Fitting a helical minibinder to the sheet of a bacterial PH domain-containing protein

The site on this bacterial PH domain-containing protein is a face of β-strands on which valine, isoleucine, methionine and phenylalanine sit among polar and charged side chains. A binder has to cover the greasy parts without stripping water from polar groups that it cannot pair. All structures and binding outcomes here are computed predictions, and none is measured.

The target sequence: MAKYERRLKGNFNELLDWLHRDITNGSVSVSYEDGSDITMGDVKMAVRVYERYSMAGSNRVSLNITLVGKEQEIFISAITSGGSQAVFFKINTIGEETFLELCRDSVENYILKRQ

The starting binder, 66 residues long: DEDEEERKRRIKRLLRMIKVYGVSISVLIQFIDEDDPEEVKIIVKMIEELVKKIIDLFKKLIKELQ

Backbone model:
Amino acid sequence: MAKYERRLKGNFNELLDWLHRDITNGSVSVSYEDGSDITMGDVKMAVRVYERYSMAGSNRVSLNITLVGKEQEIFISAITSGGSQAVFFKINTIGEETFLELCRDSVENYILKRQ
Amino acid sequence: DEDEEERKRRIKRLLRMIKVYGVSISVLIQFIDEDDPEEVKIIVKMIEELVKKIIDLFKKLIKELQ
């Protein structure tokens, strides 16, 4: 299991769309599996779940993104985990790390584009 | 048994979403600014909605285990 967390300034819906595009277009085997959106007052939350086949590991890796925002303040938490195998006993962390890097790179590029 | 394998897949998906919403609650709590009582009220209501979603997922899970 690998984790990336980041606080940034931006537009909530813009970042959500940016991430969705980069994640689904960044790897040929990514599928969008689930999502949920809640808006109450000036606070927004979004959950997005993606899966990708790891060709090297012959398993699925999941990416769970939680986005919370108010005004221009955004907090993102992204977590990847492997398939049904016990991750602490297998060298399958490459798939988790590279899928998480896709998400991290997208967020960091968004930040740089906004300065 | 193919029907049993499909039931196992549905159970795995339900368990995944329960875990996902649990993480969402933790993230919402992490976002709270205790010095902003209006924000706290909103975030608590969002957590209540997530709890409702989790309860619904548990109901589906119980049905699959029968």

Two binder helices lie against the sheet. The first brings V20, V27, L28 and F31 to a stretch running from target V49 to F75, while the second sets I42, M46 and L50 on the region from target I38 to M45. Each mutant is compared with the parent sequence, meaning the best design up to that point.

The first mutant combines M17→L and F31→W, and it scores below the parent sequence. Leucine touches target D34 as methionine did. Tryptophan keeps target V68, G69 and F75 but trades K70 for E73, and binder Q30 leaves F75. The larger ring may sit awkwardly here, though the two edits cannot be separated. Neither is kept.

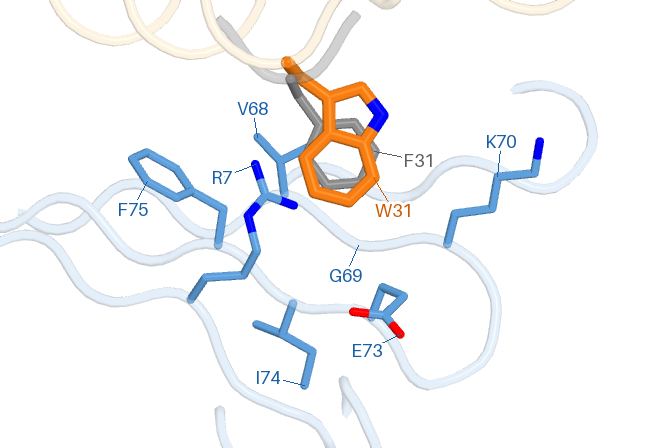
F31→W near target V68, K70, E73 and F75, with the old side chain gray, the new one orange and target residues blue. Each close-up shows one of several predicted models, with close polar atoms joined by dashes; some don't hold up in repeat predictions, and the text doesn't count them.

With V20→S, predicted binding is stronger. Valine in the first helix rested against target V49 and N64. Serine still touches V49 and adds hydrogen bonds to N64, including a backbone one, while binder R13 picks up target E33. A small polar side chain seems to suit this spot beside an amide. The edit enters the parent sequence.

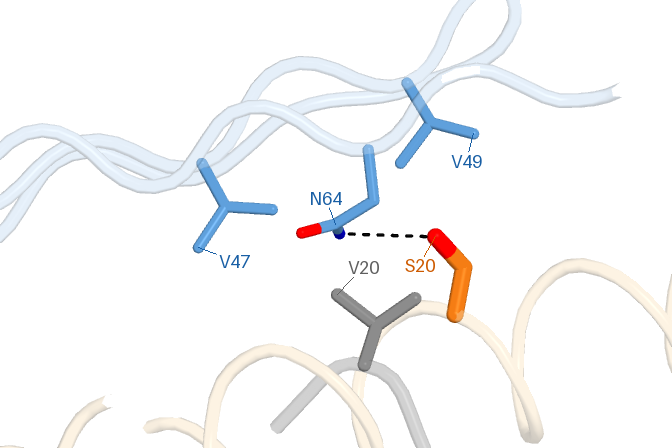
V20→S with target V47, V49 and N64.

Pairing S24→L with M46→N makes predicted affinity fall sharply, and no reliable bound arrangement emerges. Binder S24 had hydrogen-bonded to target N64 and T66, which a leucine side chain cannot do. Binder M46 had spread over target I38, M40, V43 and M45, a greasy patch ill suited to a short amide. Either loss could be responsible, and both edits are dropped.

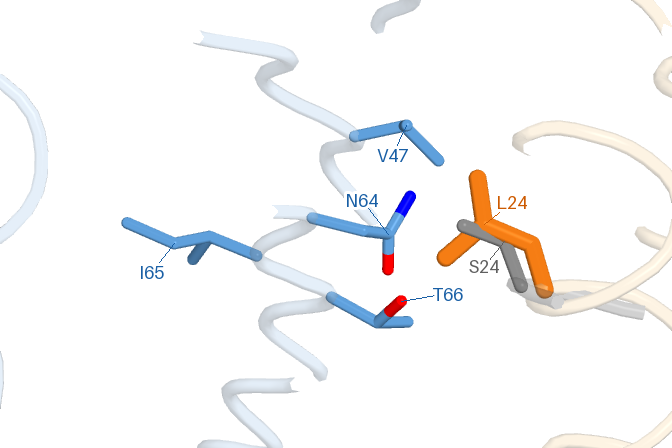
S24→L laid onto the earlier design's pose, beside target V47, N64 and T66.

The mutant with R16→N, L28→R and F31→V scores far below the parent sequence and is discarded. Its placement is too uncertain to show new contacts. The edits remove a salt bridge to target E51, put a charge where leucine met target M45, and shrink the ring that covered target V68 and F75. All are plausible costs.

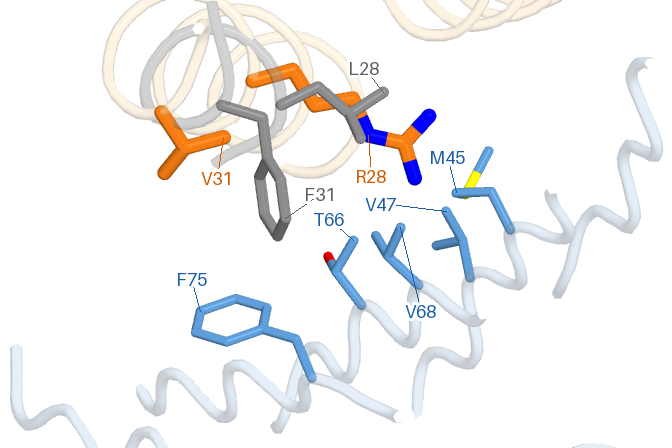
L28→R and F31→V laid onto the earlier design's pose, near target M45, V68 and F75.

S20→I, V23→Q and S24→A together weaken predicted binding. Isoleucine touches target V49 and N64 without serine's hydrogen bonds, alanine gives up the bonds to target N64 and T66, and glutamine stays on target I79. The binder shifts, and its R13 loses target E33. The serines may help hold the helix in register, but the parent sequence stands without any one edit being singled out.

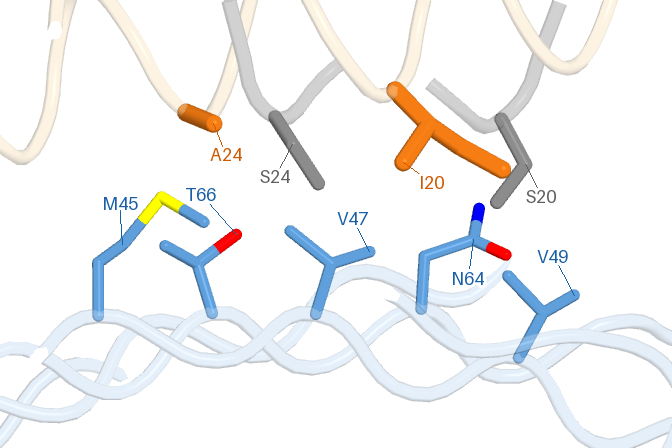
S20→I and S24→A among target V47, V49, N64 and T66.

For F31→H, E49→L and K53→E, predicted affinity falls. Histidine keeps target F75 and bonds to E5 but leaves V68. Leucine meets target I38 just as glutamate did, and the charge reversal at binder 53 removes a salt bridge to target D34. Less hydrophobic cover and an extra acid near an acidic strand could both matter. The mutant is set aside.

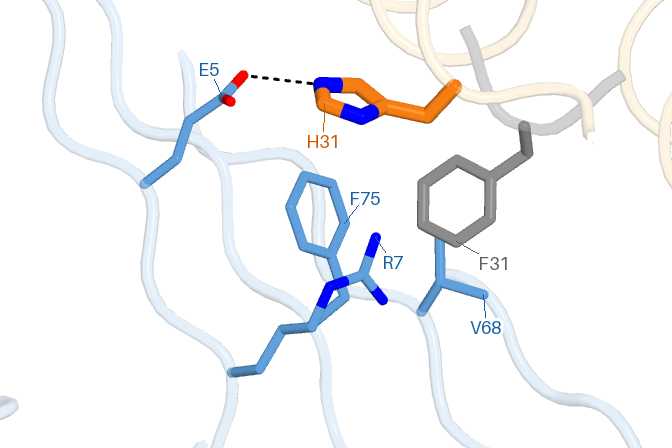
F31→H with target E5, V68 and F75.

R16→E, M17→D and E49→Q give much weaker predicted binding. Binder 16 loses its salt bridge to target E51, and aspartate, replacing a methionine that touched target E33 and V49, sits near the like charge of target D34. Glutamine stays on target I38 and adds M40. Repulsion from this acidic end of the site is a likely explanation, and nothing carries forward.

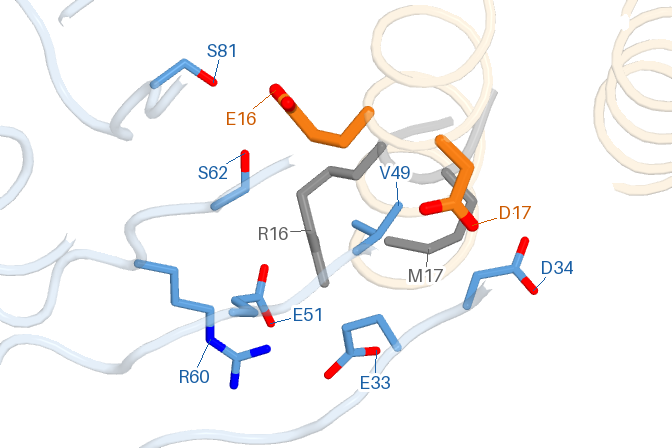
M17→D and R16→E facing target E33, D34, E51 and R60.

The mutant carrying M17→L and V23→Q scores above the parent sequence and replaces it. Leucine keeps target V49 and moves from E33 to D34. Glutamine keeps target I79 but loses valine's packing against N64, and binder S20 exchanges one hydrogen bond to N64 for packing. These contacts do not clearly explain the gain. Both edits appeared earlier in lower-scoring mutants, so the accompanying changes evidently matter.

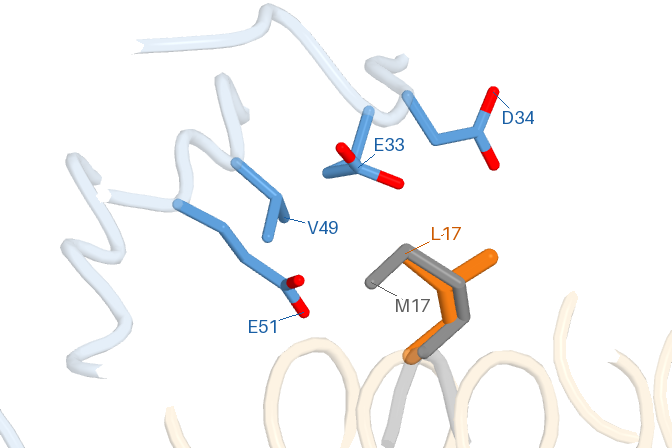
M17→L near target E33, D34 and V49.

Q30→S leaves predicted affinity about level. Glutamine only grazed target E5, and serine makes no lasting contact, so there seems to be little to lose at this edge of the first helix. Q30 stays.

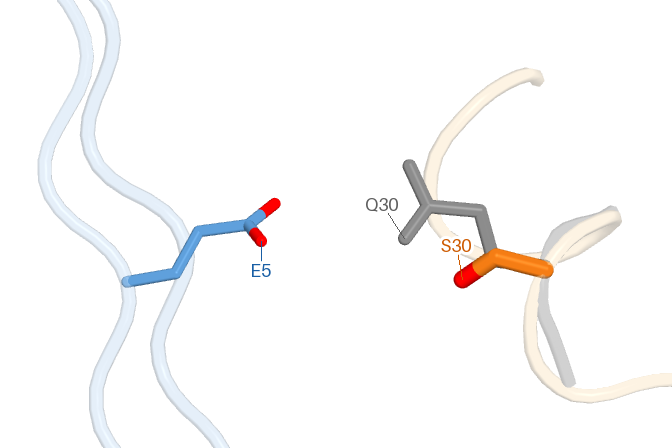
Q30→S with target E5.

With V27→A, predicted binding is essentially unchanged. Alanine keeps target T66 and loses S77, while binder L28 reaches target V68 and binder Q30 engages target E5 and F75. Neighbours may make up for the smaller side chain. The parent sequence retains valine.

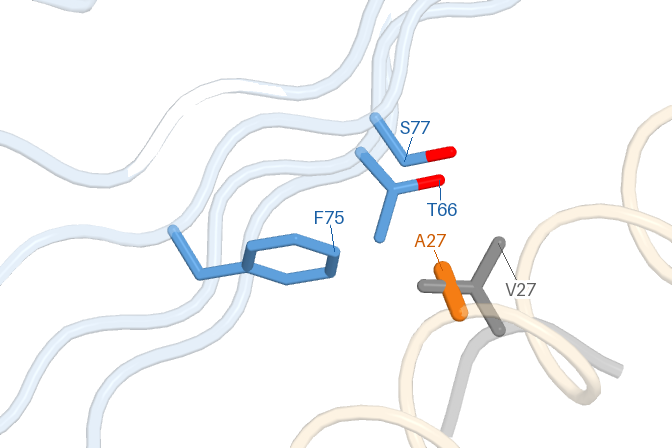
V27→A over target T66, F75 and S77.

Combining F31→W, K45→G and V51→N makes predicted affinity rise, and all three edits join the parent sequence. Tryptophan keeps phenylalanine's contacts with target V68 and F75 and extends to V43 and K70. Glycine, in the second helix, gives up most of lysine's contact with target M40, and binder 51 has no stable contact either way. The broader ring is an appealing explanation, but it is not isolated, and in the first mutant it sat differently and came with a decline.

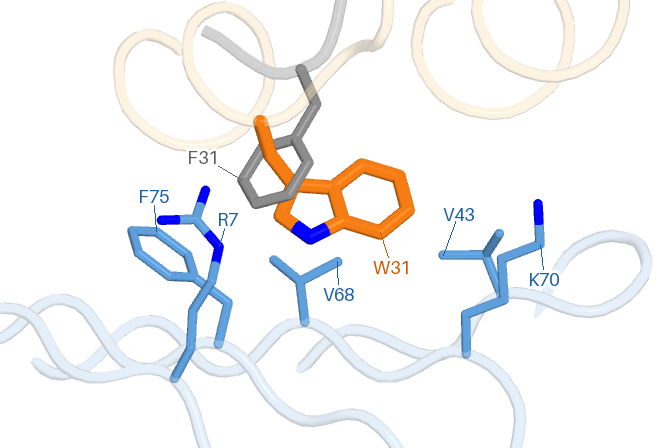
F31→W among target V43, V68, K70 and F75.

Y21→N with E39→K scores below the parent sequence and is not adopted. Tyrosine lay against target V47 and hydrogen-bonded to D34 and the G35 backbone, whereas asparagine only brushes target S36. Lysine at binder 39 ends the salt bridge to target K70, which binder W31 also leaves. Lost reach and lost charge pairing may both contribute.

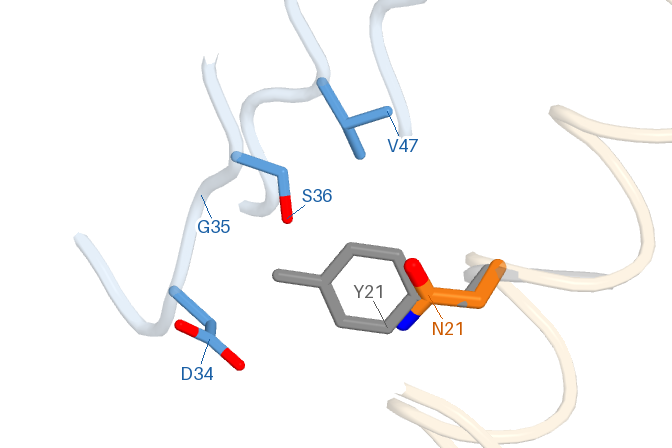
Y21→N beside target D34, G35, S36 and V47.

Predicted binding is far weaker with I42→E, M46→Y and K53→Y, all in the second helix. Glutamate abandons target M40 and V43 and lies near the like charge of target D42. Tyrosine 46 bonds to that aspartate but loses target I38 and M45, and tyrosine 53 trades polar links to target D34 and G35 for contact with I38. The binder shifts, suggesting that this patch prefers the original aliphatic side chains, which are retained.

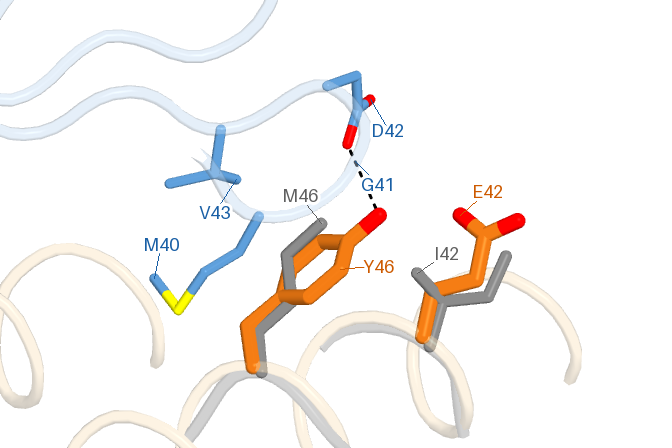
M46→Y and I42→E near target M40, D42 and V43, with the old binder laid onto the new pose.

The mutant with E49→L and K53→T scores about level with the parent sequence, which stays. Leucine adds target M40 to the existing I38 contact, while threonine loses lysine's links to target D34 and G35. The effects may cancel, or both may be small. In this setting the salt bridge from binder 53 appears dispensable.

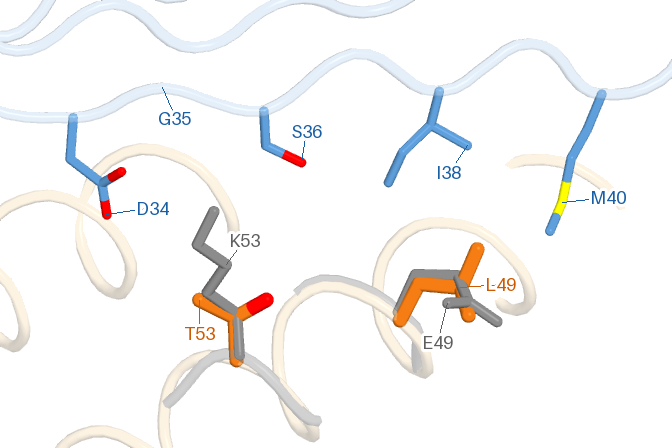
E49→L and K53→T along target D34, G35, I38 and M40.

After R16→M and L28→E, predicted affinity falls steeply, and no dependable complex is modelled. Methionine cannot replace the salt bridge to target E51, and glutamate puts a charge where leucine lay on target M45. An earlier mutant altering both positions fared similarly, but neither separates them. The edits are rejected.

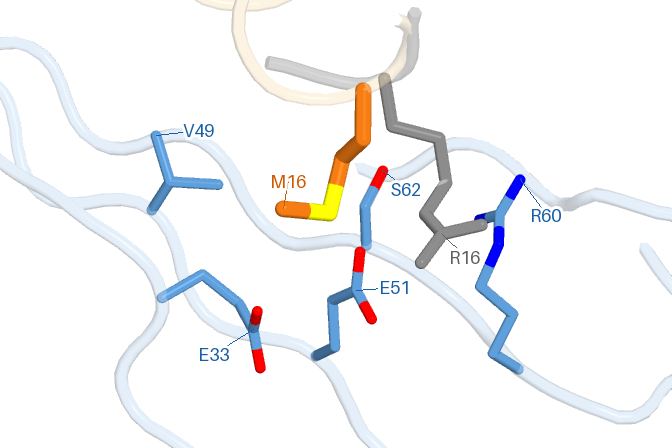
R16→M laid onto the earlier design's pose, near target E33, E51 and R60.

The reversion S20→V scores below the parent sequence, so serine stays. Valine makes the same contacts with target V49 and N64, including the backbone hydrogen bond, but binder L17 leaves target V49 and binder S24 stops packing against target T66. Serine is now preferred in two backgrounds. Since its additional hydrogen bond is absent from this parent sequence, its advantage may lie partly in being small enough to let its neighbours settle.

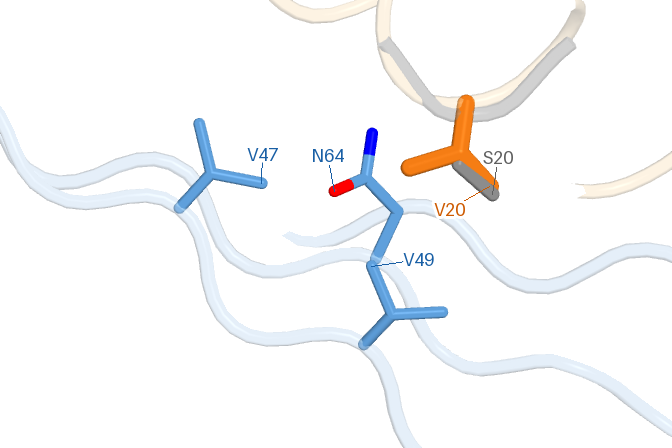
S20→V with target V47, V49 and N64.

L17→F and E39→L yield weaker predicted binding and are not kept. Phenylalanine holds leucine's contacts with target D34 and V49 and adds E33. Leucine 39 forfeits the salt bridge to target K70 and scarcely reaches V43, which binder W31 loses. Both replacements of binder E39 come with a decline, hinting that the charge pair is useful, though neither is made alone.

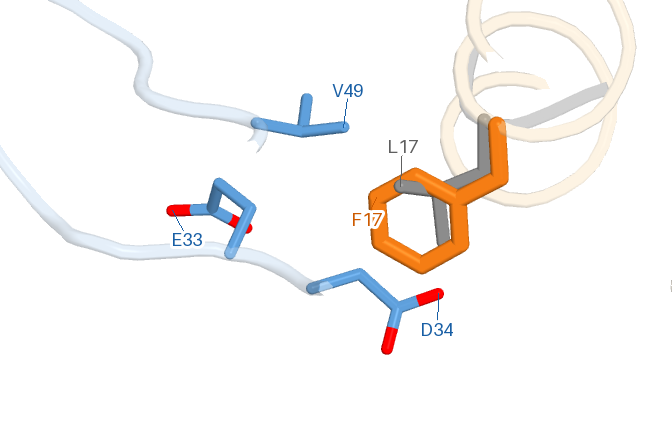
L17→F against target E33, D34 and V49.

With L28→Q and E49→P, the mutant scores far below the parent sequence and is dropped. Binder 28 still touches target M45 and binder 49 still touches target I38, so their own contacts explain little. Proline lacks the backbone NH needed within a helix, and glutamine places an amide on a greasy surface. Either could account for the looser fit elsewhere, as binder L17 leaves target D34 and binder W31 leaves target V43.

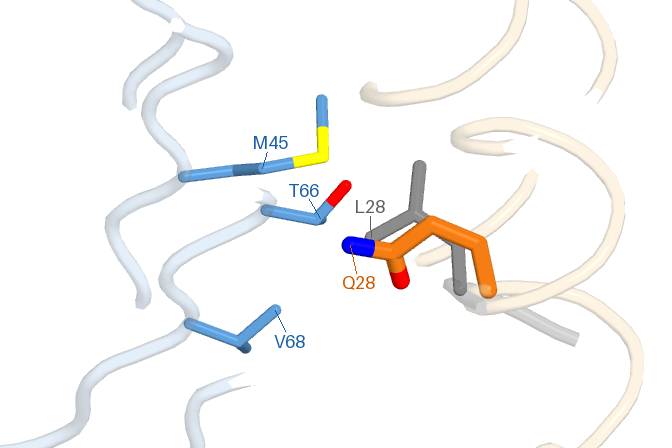
L28→Q near target M45, T66 and V68.

I11→A makes no clear difference to predicted affinity. Neither side chain has a lasting contact with the target, and the small rearrangements elsewhere, such as binder D36 pairing with target K70, bring no evident net benefit. Isoleucine remains.

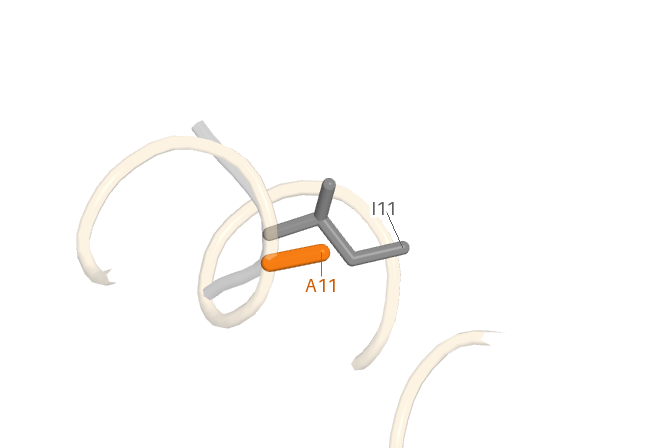
I11→A, with no target residue close enough to be drawn.

The best design overall carries M17→L, V20→S, V23→Q, F31→W, K45→G and V51→N. It scores far above the starting binder, and its interface is predicted with confidence.

Its sequence: DEDEEERKRRIKRLLRLIKSYGQSISVLIQWIDEDDPEEVKIIVGMIEELNKKIIDLFKKLIKELQ

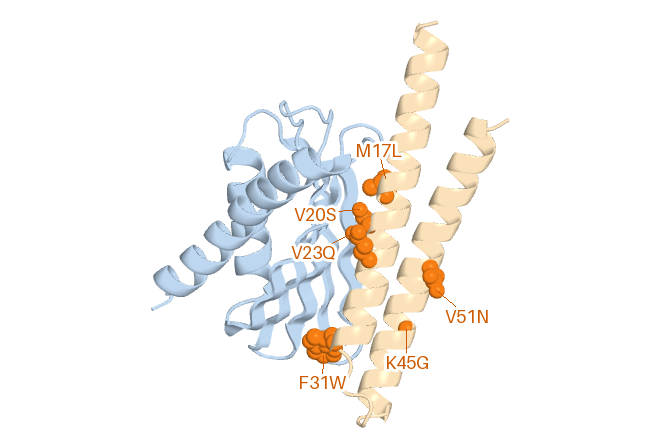
The final complex, with the target pale blue, the binder pale orange and side chains that differ from the start as orange spheres.

The predictions favor a binder that follows the changing chemistry of the sheet. At the acidic end, binder R13 and R16 pair with target E33 and E51, L17 lies against target D34 and V49, and Y21 spans from target V47 to D34. In the polar middle, around target N64 and T66, they favor serines at binder 20 and 24, with Q23 alongside. The preference for serine over valine at 20 is the only gain traced to a single edit.

The hydrophobic surface appears to want leucine at binder 28 on target M45, a large aromatic at 31 over target V68 and F75, and aliphatic residues at 42, 46 and 50 across target I38, M40 and V43. Binder E39 pairs with target K70 at the edge. Binder 11, 27 and 30 tolerate smaller side chains, and 49 and 53 tolerate at least one joint replacement.

The predictions disfavor acids facing target E33, D34, E51 or D42, polar or charged residues at binder 28, 42 and 46, extra bulk at 20 and 24, loss of R16 or E39, and proline within the second helix. Most of these cautions come from combined edits, so they are firmer as a pattern than for any one position.